# Substitutions in a minibinder against a DegV family protein

The binder covered a helix on the target, the strands and loops beside it, and a second patch from much later in the chain. That target was an EDD domain protein of the DegV family, from Erysipelotrichaceae. Every structure and binding outcome described here was computed rather than measured.

Target sequence: MIRLISDSSTLYSIEEGKALPCDITPLCVTINGKTYREFEEIDAETFLGLIKAGYIPSSSQPSMGELVELFEKYPDDEILVISMADGLSGTYQTAEAARQHTEHPERIHVVNSQTLCGPHRYLVDLAARLIRDGRQIEEILETLQNKIATSLSFLLPQDFSYLKRGGRCTPVAAAMGGLLKLQPIMIQAEEGRRLEKFGVGRSFDAAIKSVLGKLEEHVQNARVQISVSHAFSKDQADKILAKVKDRFPNAECVMYDLSCAFITQGGPRCIAIQSIEL

Starting binder, 74 residues: SLFDEILKDYDLIDKEEHYSDRLNLPYYVYVFRHRETGGLKIVTAYFDDDGNSVYIKIAEGDADGNYLKSYYYN

Modelled complex:
């Protein structure tokens, strides 16, 4: 039997993962030296309140011990792990280390999704369906790699200081802070390892037009999922999703709330716009 | 009321309006800071179309921002 494991970059809680099924290892957030497993030990609204009170958070990958425990829970099964993009998180490297620490590591397959949020969730949902359909692990791995290659991810931060503190931008992109009244547009690059500058919009609306233009060029006639994820900026996310539905009438369109870890990295009101082939 | 009781010892330092797609309800996140200790109460309150609270979650933090506990208020 193939057991599916992922992390909360999918925006799944442990409880939500049970329906797939998929065991979820939460990403963590830290405030003033105390670490919380997102979804499980702190919710996004409480987390927002702490940020508004002036506390500065950081984030980290799931613990290696938690992953080893999950691997050992299924000692006779094949295991498929679909991790958040390596480089943006230590999750992939931690899963590989946990694999090497476990007996019979050849039964454990760790996939670097090279993405996060909507496309990461789609890859997990797809994997769960293929497992239910009785597909072999080799076929599932090939299917996932083909879908991963099609993903494209944009981030529109409202407070660039969050990305700067997190260190997940390229050095050139990290220098973009302080642009008055302009909208930075970040894109995943280097196989998902870094965020780099895609451009700067003269306004938020101009930035969105630019992102959707690049998405249209990238997806062409493919059937895709387009996700709009936001950190407490539903008003803007609704407007973007309406534009996406108009411009991509055959796309599967979804909206997500970003979790504590992503609020930590992208800041309040940040928006992610992403695509992946169905 | 709950807010009257909190305001006896706390100042309101932030209030944001949001909307939950999952619940199809508007809600507010209130941040209260205790005037003497600096401790926090973070109140998430959901309201129906008539303006009545559906439910209220209270999260407590200490003066250093450590999240301590949360509970629902009816």
């Amino acid at each position: 039997m193939i057991r599916l494991i992922s992390d909360s970059s999918t925006l799944y809680s442990i409880e939500e993962g049970k329906a797939l099924p998929c065991d979820i290892t939460p990403l963590c957030v830290t405030i003033n030296g105390k670490t919380y497993r997102e979804f499980e030990e702190i919710d996004a609204e409480t987390f927002l309140g702490l940020i508004k009170a002036g506390y500065i958070p950081s984030s980290s990958q799931p613990s290696m011990g938690e992953l080893v425990e999950l691997f050992e829970k299924y000692p006779d099964d094949e295991i498929l792990v679909i991790s958040m993009a390596d480089g943006l998180s230590g999750t992939y490297q931690t899963a590989e280390a946990a694999r090497q620490h476990t007996e019979h590591p050849e039964r454990i397959h760790v996939v670097n999704s090279q993405t996060l949020c909507g496309p990461h969730r789609y890859l997990v949902d797809l994997a769960a369906r293929l497992i239910r359909d009785g597909r072999q692990i080799e076929e599932i791995l090939e299917t996932l790699q083909n879908k991963i290659a099609t993903s494209l991810s944009f981030l529109l931060p409202q407070d660039f200081s969050y990305l700067k503190r997190g260190g997940r931008c390229t050095p050139v992109a990290a220098a973009m802070g302080g642009l008055l009244k302009l909208q930075p547009i970040m894109i995943q690059a280097e196989e998902g390892r870094r965020l780099e500058k895609f451009g700067v919009g003269r306004s938020f609306d101009a930035a969105i037009k630019s992102v959707l233009g690049k998405l249209e060029e990238h997806v062409q006639n493919a059937r895709v999922q387009i996700s709009v994820s936001h950190a407490f900026s539903k008003d803007q996310a609704d407007k973007i999703l309406a534009k996406v539905k108009d411009r991509f009438p055959n796309a599967e369109c979804v909206m997500y709330d970003l979790s504590c870890a992503f609020i930590t990295q992208g800041g309040p009101r940040c928006i992610a716009i992403q695509s992946i082939e169905l | 009321s709950l807010f009257d009781e909190i305001l006896k010892d706390y100042d309101l330092i932030d209030k944001e309006e949001h909307y939950s797609d999952r619940l199809n309800l508007p809600y507010y996140v209130y941040v209260f800071r205790h005037r003497e200790t600096g401790g926090l109460k973070i109140v998430t309150a959901y309201f129906d179309d008539d303006g009545n609270s559906v439910y209220i979650k209270i999260a407590e933090g200490d003066a250093d921002g450590n999240y301590l506990k949360s509970y629902y208020y009816n």

Each variant carried one substitution and was compared with the template, the best design up to that point.

## 1. T44G

T44G was a large predicted setback. In the binder's third strand, Thr44 had rested against target Glu45; with glycine, the binder could not be placed reliably. Glycine removes the side chain and favors strands poorly, so both packing and folding may have suffered.

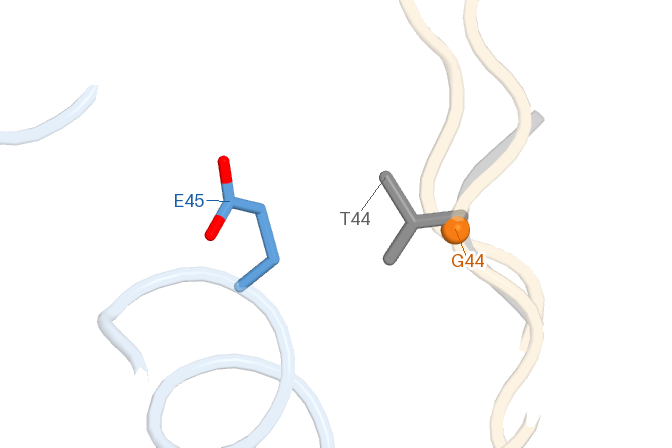
T44G beside target Glu45, with the old side chain in gray, the new residue in orange and target residues in blue. Throughout, dashed lines are the polar contacts of just the one model drawn; the description keeps to bonds found in a majority of the models.

## 2. K57H

K57H made predicted binding much weaker. Lys57, in the binder's fourth strand, had formed a salt bridge with target Asp43, and the variant had no dependable binding position. Histidine, shorter and mostly uncharged, probably could not maintain that pairing.

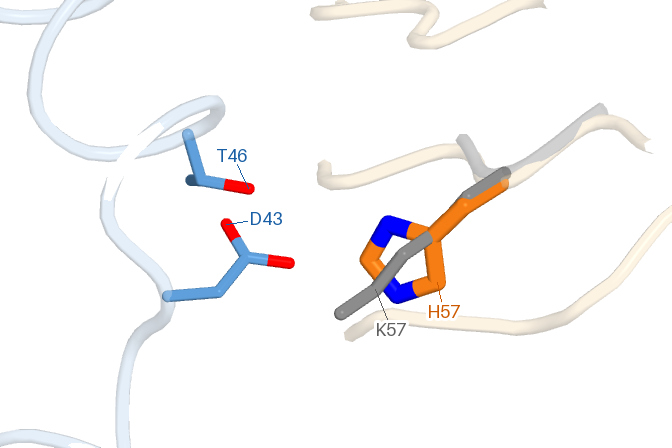
K57H overlaid on the template pose, with target Asp43 and Thr46.

## 3. I42Q

Carrying I42Q, the modelled complex appeared far less stable than the template. From the binder's third strand, Ile42 had packed against Thr46, Gly49 and Leu50 of the target helix. Glutamine left the docking uncertain, plausibly because its amide suited this largely nonpolar patch poorly.

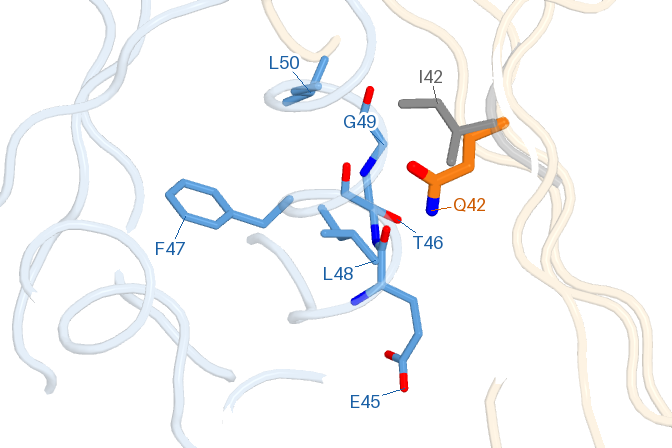
I42Q overlaid on the template pose, with target residues Glu45 through Leu50.

## 4. K57E

In the K57E variant, predicted recognition of the target was far poorer. An acid replaced the lysine that had paired with target Asp43, and no convincing complex emerged. Repulsion may have contributed, but the histidine result suggested that losing the positive charge was already costly.

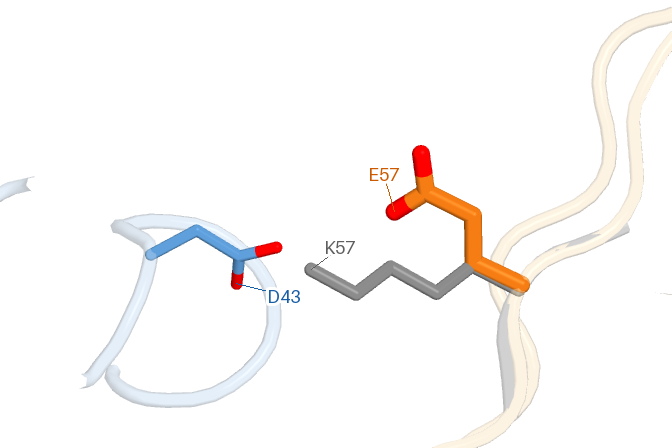
K57E overlaid on the template pose, with target Asp43.

## 5. G65M

The complex bearing G65M was predicted to be much looser. Gly65, in a binder loop, had only grazed target Ile31, Leu50 and Tyr55, and methionine left the binder's placement unresolved. There may have been too little room, or the loop may have needed glycine's backbone freedom.

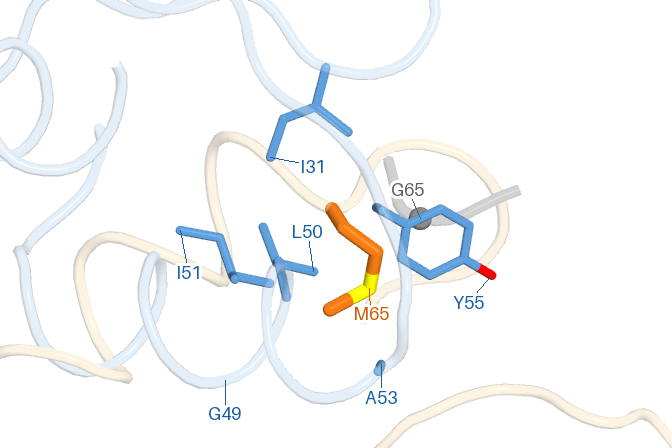
G65M overlaid on the template pose, with target residues including Ile31, Leu50 and Tyr55.

## 6. I42A

I42A amounted to a major computed setback. Alanine removed most of the side chain that had covered target Thr46, Gly49 and Leu50, and no trustworthy arrangement resulted. Together with I42Q, this suggested a need for both bulk and nonpolar character.

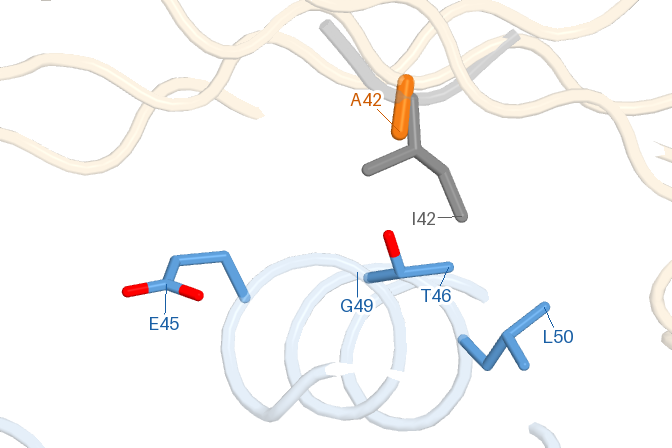
I42A overlaid on the template pose, with target Glu45, Thr46, Gly49 and Leu50.

## 7. Y67L

Y67L made predicted binding much stronger. Tyr67, in a binder loop, had packed against target Tyr36, Ile42 and Thr46, with a backbone hydrogen bond to Tyr36. Leucine kept these contacts, reached target Leu50 and added a backbone hydrogen bond to target Lys34. The smaller hydrophobic side chain probably fitted better, letting the loop settle against the target strand. This variant became the template.

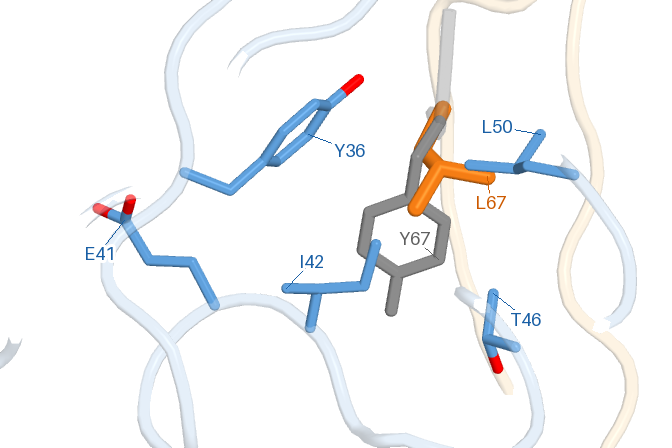
Y67L among target Tyr36, Glu41, Ile42, Thr46 and Leu50.

## 8. R33A

With R33A, the modelled complex appeared far less stable than the new template. Arg33, in the binder's second strand, had hydrogen-bonded to the backbone of target Ala53, whereas alanine made no lasting contact. The substitution removed length and charge along with that bond, so the cause was not isolated.

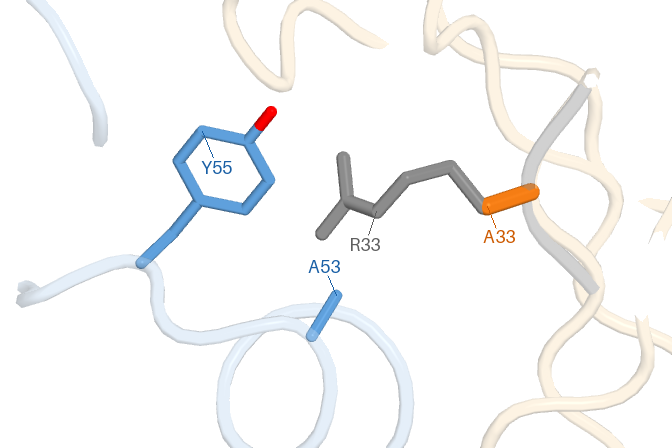
R33A near target Ala53 and Tyr55.

## 9. D14Q

In the D14Q variant, predicted recognition was poorer. At this position in the binder's first strand, aspartate and glutamine both lay against target Lys52, so the contacts did not explain the difference. Losing a negative charge near the lysine was one possible reason.

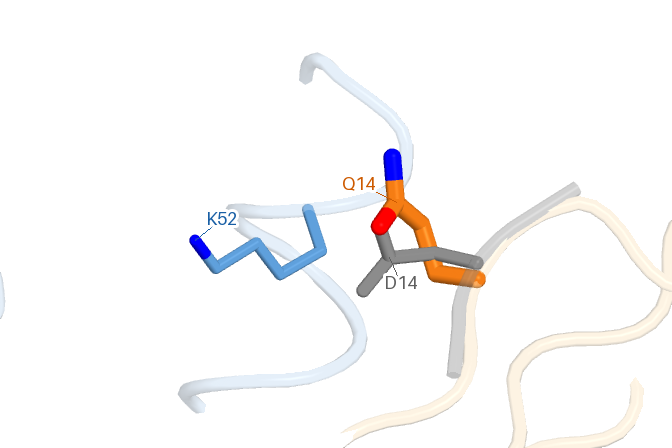
D14Q beside target Lys52.

## 10. T44Y

The complex bearing T44Y was expected to be much looser. Threonine had fitted against target Glu45, but tyrosine gave no reliable binding geometry. Since glycine had also fared badly, the position seemed to need a compact side chain suited to a strand.

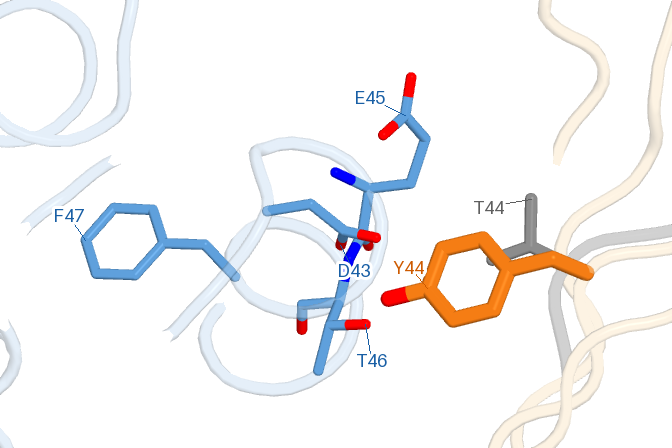
T44Y overlaid on the template pose, with target Asp43, Glu45, Thr46 and Phe47.

## 11. Y19S

Y19S was a predicted setback. Tyr19, in the binder's first strand, had leaned on target Lys234 in the second patch, while serine scarcely reached it. Lysine offers a hydrocarbon stem for packing, and serine was probably too short to use it.

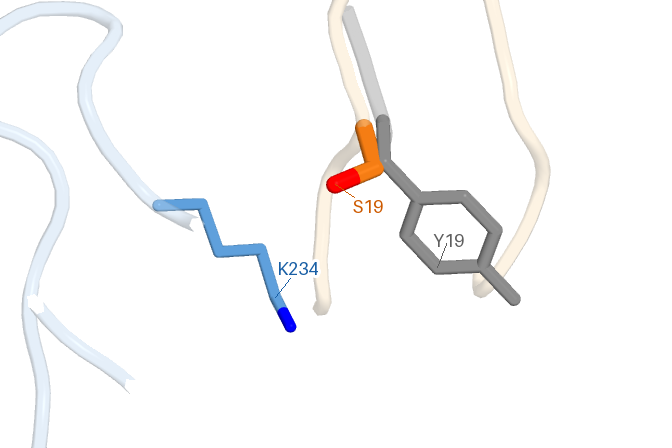
Y19S beside target Lys234.

## 12. V29I

V29I made computed binding stronger. In the binder's second strand, both valine and isoleucine packed against target Glu45, so no new partner accounted for the gain. Isoleucine keeps the branching that favors strands, and its extra carbon may have filled the space more fully. The template now carried Y67L and V29I.

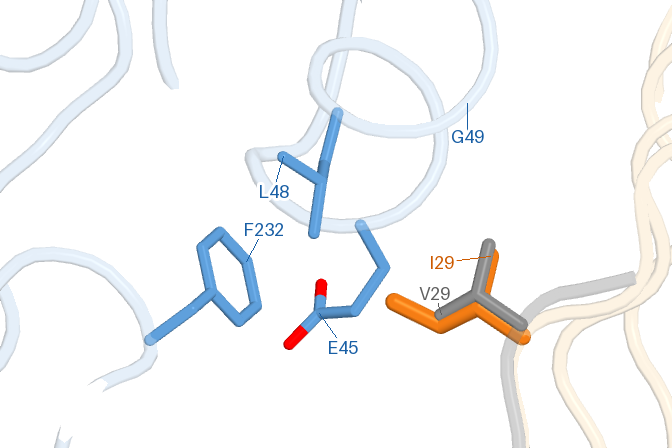
V29I with target Glu45, Leu48, Gly49 and Phe232.

## 13. H18W

Carrying H18W, the modelled complex appeared far less stable than the template. His18, in the binder's first strand, had contacted target Phe232; tryptophan kept that contact and also reached target Leu48. The contacts therefore did not explain the loss, although the larger ring may have strained the surrounding fit.

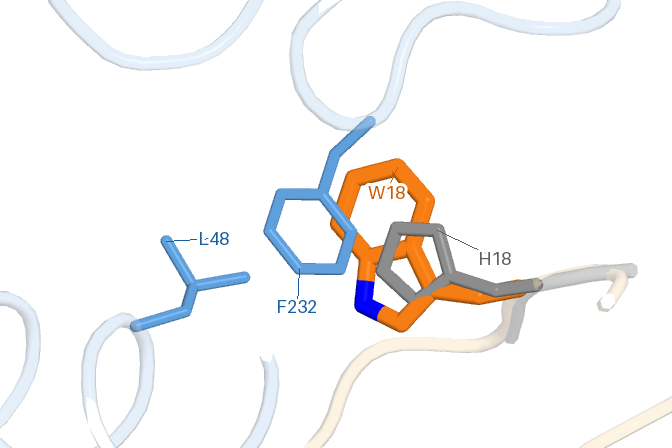
H18W with target Leu48 and Phe232.

## 14. Y27V

In the Y27V variant, predicted recognition was essentially intact. Tyr27, in the binder's second strand, had packed against and hydrogen-bonded to target Glu45, which valine only brushed. Binder Ala59 also lost contact with target Thr46.

Elsewhere, binder Glu16 gained packing against target Lys52, and binder Asp21 gained a hydrogen bond to target His230 while approaching the like-charged target Asp257. These shifts may have offset one another. The template kept tyrosine.

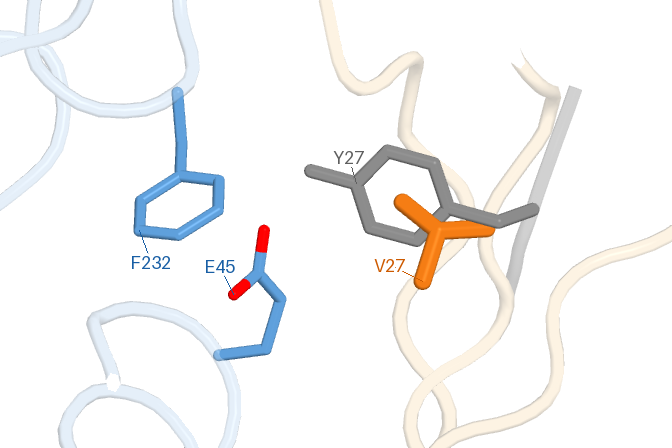
Y27V with target Glu45 and Phe232.

## 15. D21V

The complex bearing D21V was predicted to be tighter. Asp21, in a binder loop, had packed against target Lys234 and formed a salt bridge with it. Valine gave up the bridge but packed against target Lys234, Met255 and Asp257, and made a backbone hydrogen bond to Asp257.

Binder Arg22 also gained a hydrogen bond to the backbone of target Leu11 and another from its own backbone to target Asp257, while binder Ile29 reached target Leu48. Replacing an acid with a nonpolar residue plausibly let the loop approach the target's aspartate. D21V joined the template.

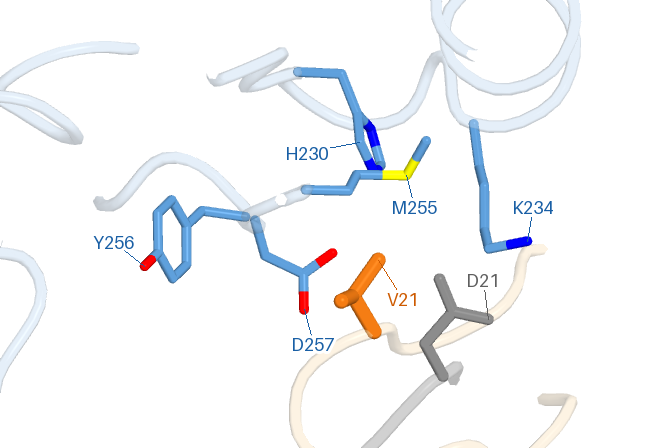
D21V among target His230, Lys234, Met255, Tyr256 and Asp257.

## 16. Y19R

Y19R was a roughly neutral change in the predictions. Like tyrosine, arginine lay against target Lys234, although it brought like charges together. Binder Val21 gained contact with target Tyr256, while hydrogen bonds from binder Tyr27 to target Glu45 and from binder Arg33 to target Tyr55 disappeared. Taken with Y19S, this suggested that reach mattered more than aromaticity. Arginine was not carried forward.

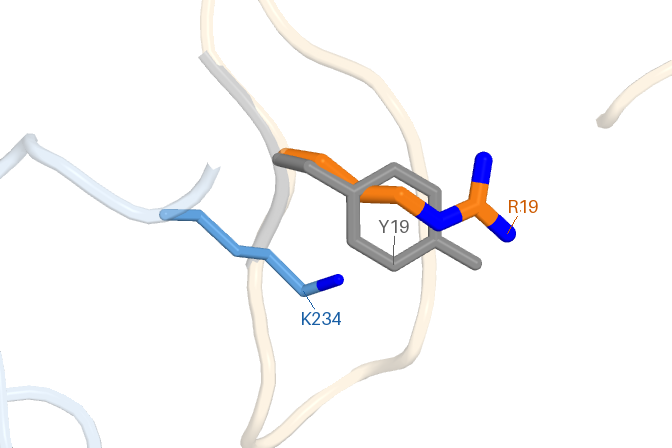
Y19R beside target Lys234.

## 17. R33K

R33K left predicted binding about the same. In this template, binder Arg33 hydrogen-bonded to target Tyr55 and the backbone of target Ala53, while lysine held no persistent contact. Those bonds thus seemed dispensable. The earlier alanine penalty may instead have reflected lost length or positive charge, though it arose on a different template. Arginine was retained.

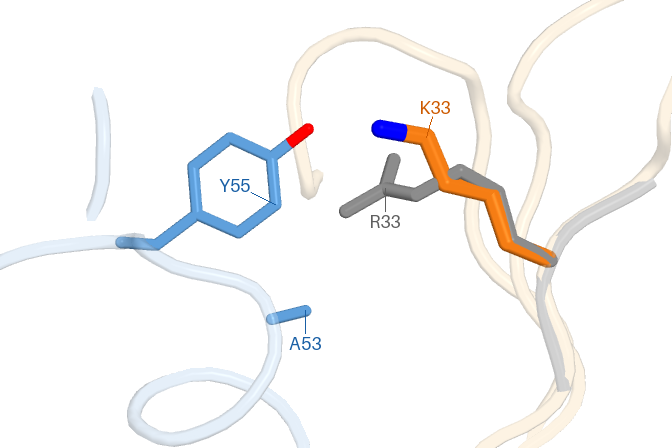
R33K near target Ala53 and Tyr55.

## What the target wanted from a binder

The best design combined Y67L, V29I and D21V. Its predicted binding was far better than that of the starting binder, and its interface was modelled with confidence.

Final binder: SLFDEILKDYDLIDKEEHYSVRLNLPYYIYVFRHRETGGLKIVTAYFDDDGNSVYIKIAEGDADGNLLKSYYYN

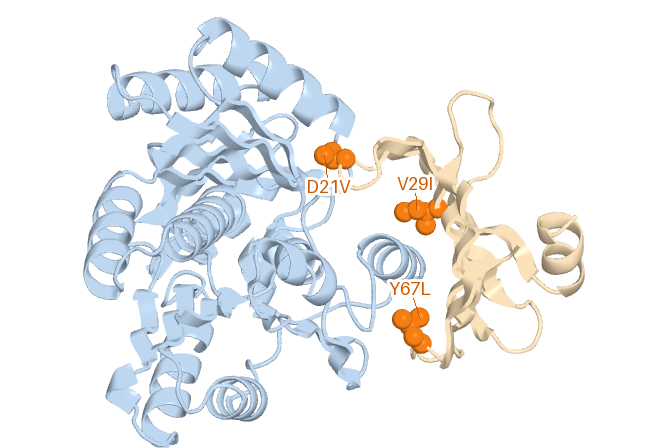
The final complex, with the target in pale blue, the binder in pale orange and side chains that differ from the start as orange spheres.

Around the target helix, the predictions favored closely fitting, branched side chains: binder Ile42 over target Thr46, Gly49 and Leu50, and binder Ile29 and Thr44 against target Glu45. They also favored a positive charge at binder position 57, opposite target Asp43. In the binder's loops, modest hydrophobic residues did best, with Leu67 near target Tyr36 and Val21 near target Asp257 each combining packing with backbone hydrogen bonding.

Long side chains were preferred at binder positions 19 and 33, and aspartate over glutamine at 14, while position 27 tolerated valine. The predictions argued against shrinking binder Ile42 or making it polar, removing the positive charge at 57, placing glycine at 44, or introducing much larger side chains at 18, 44 and 65.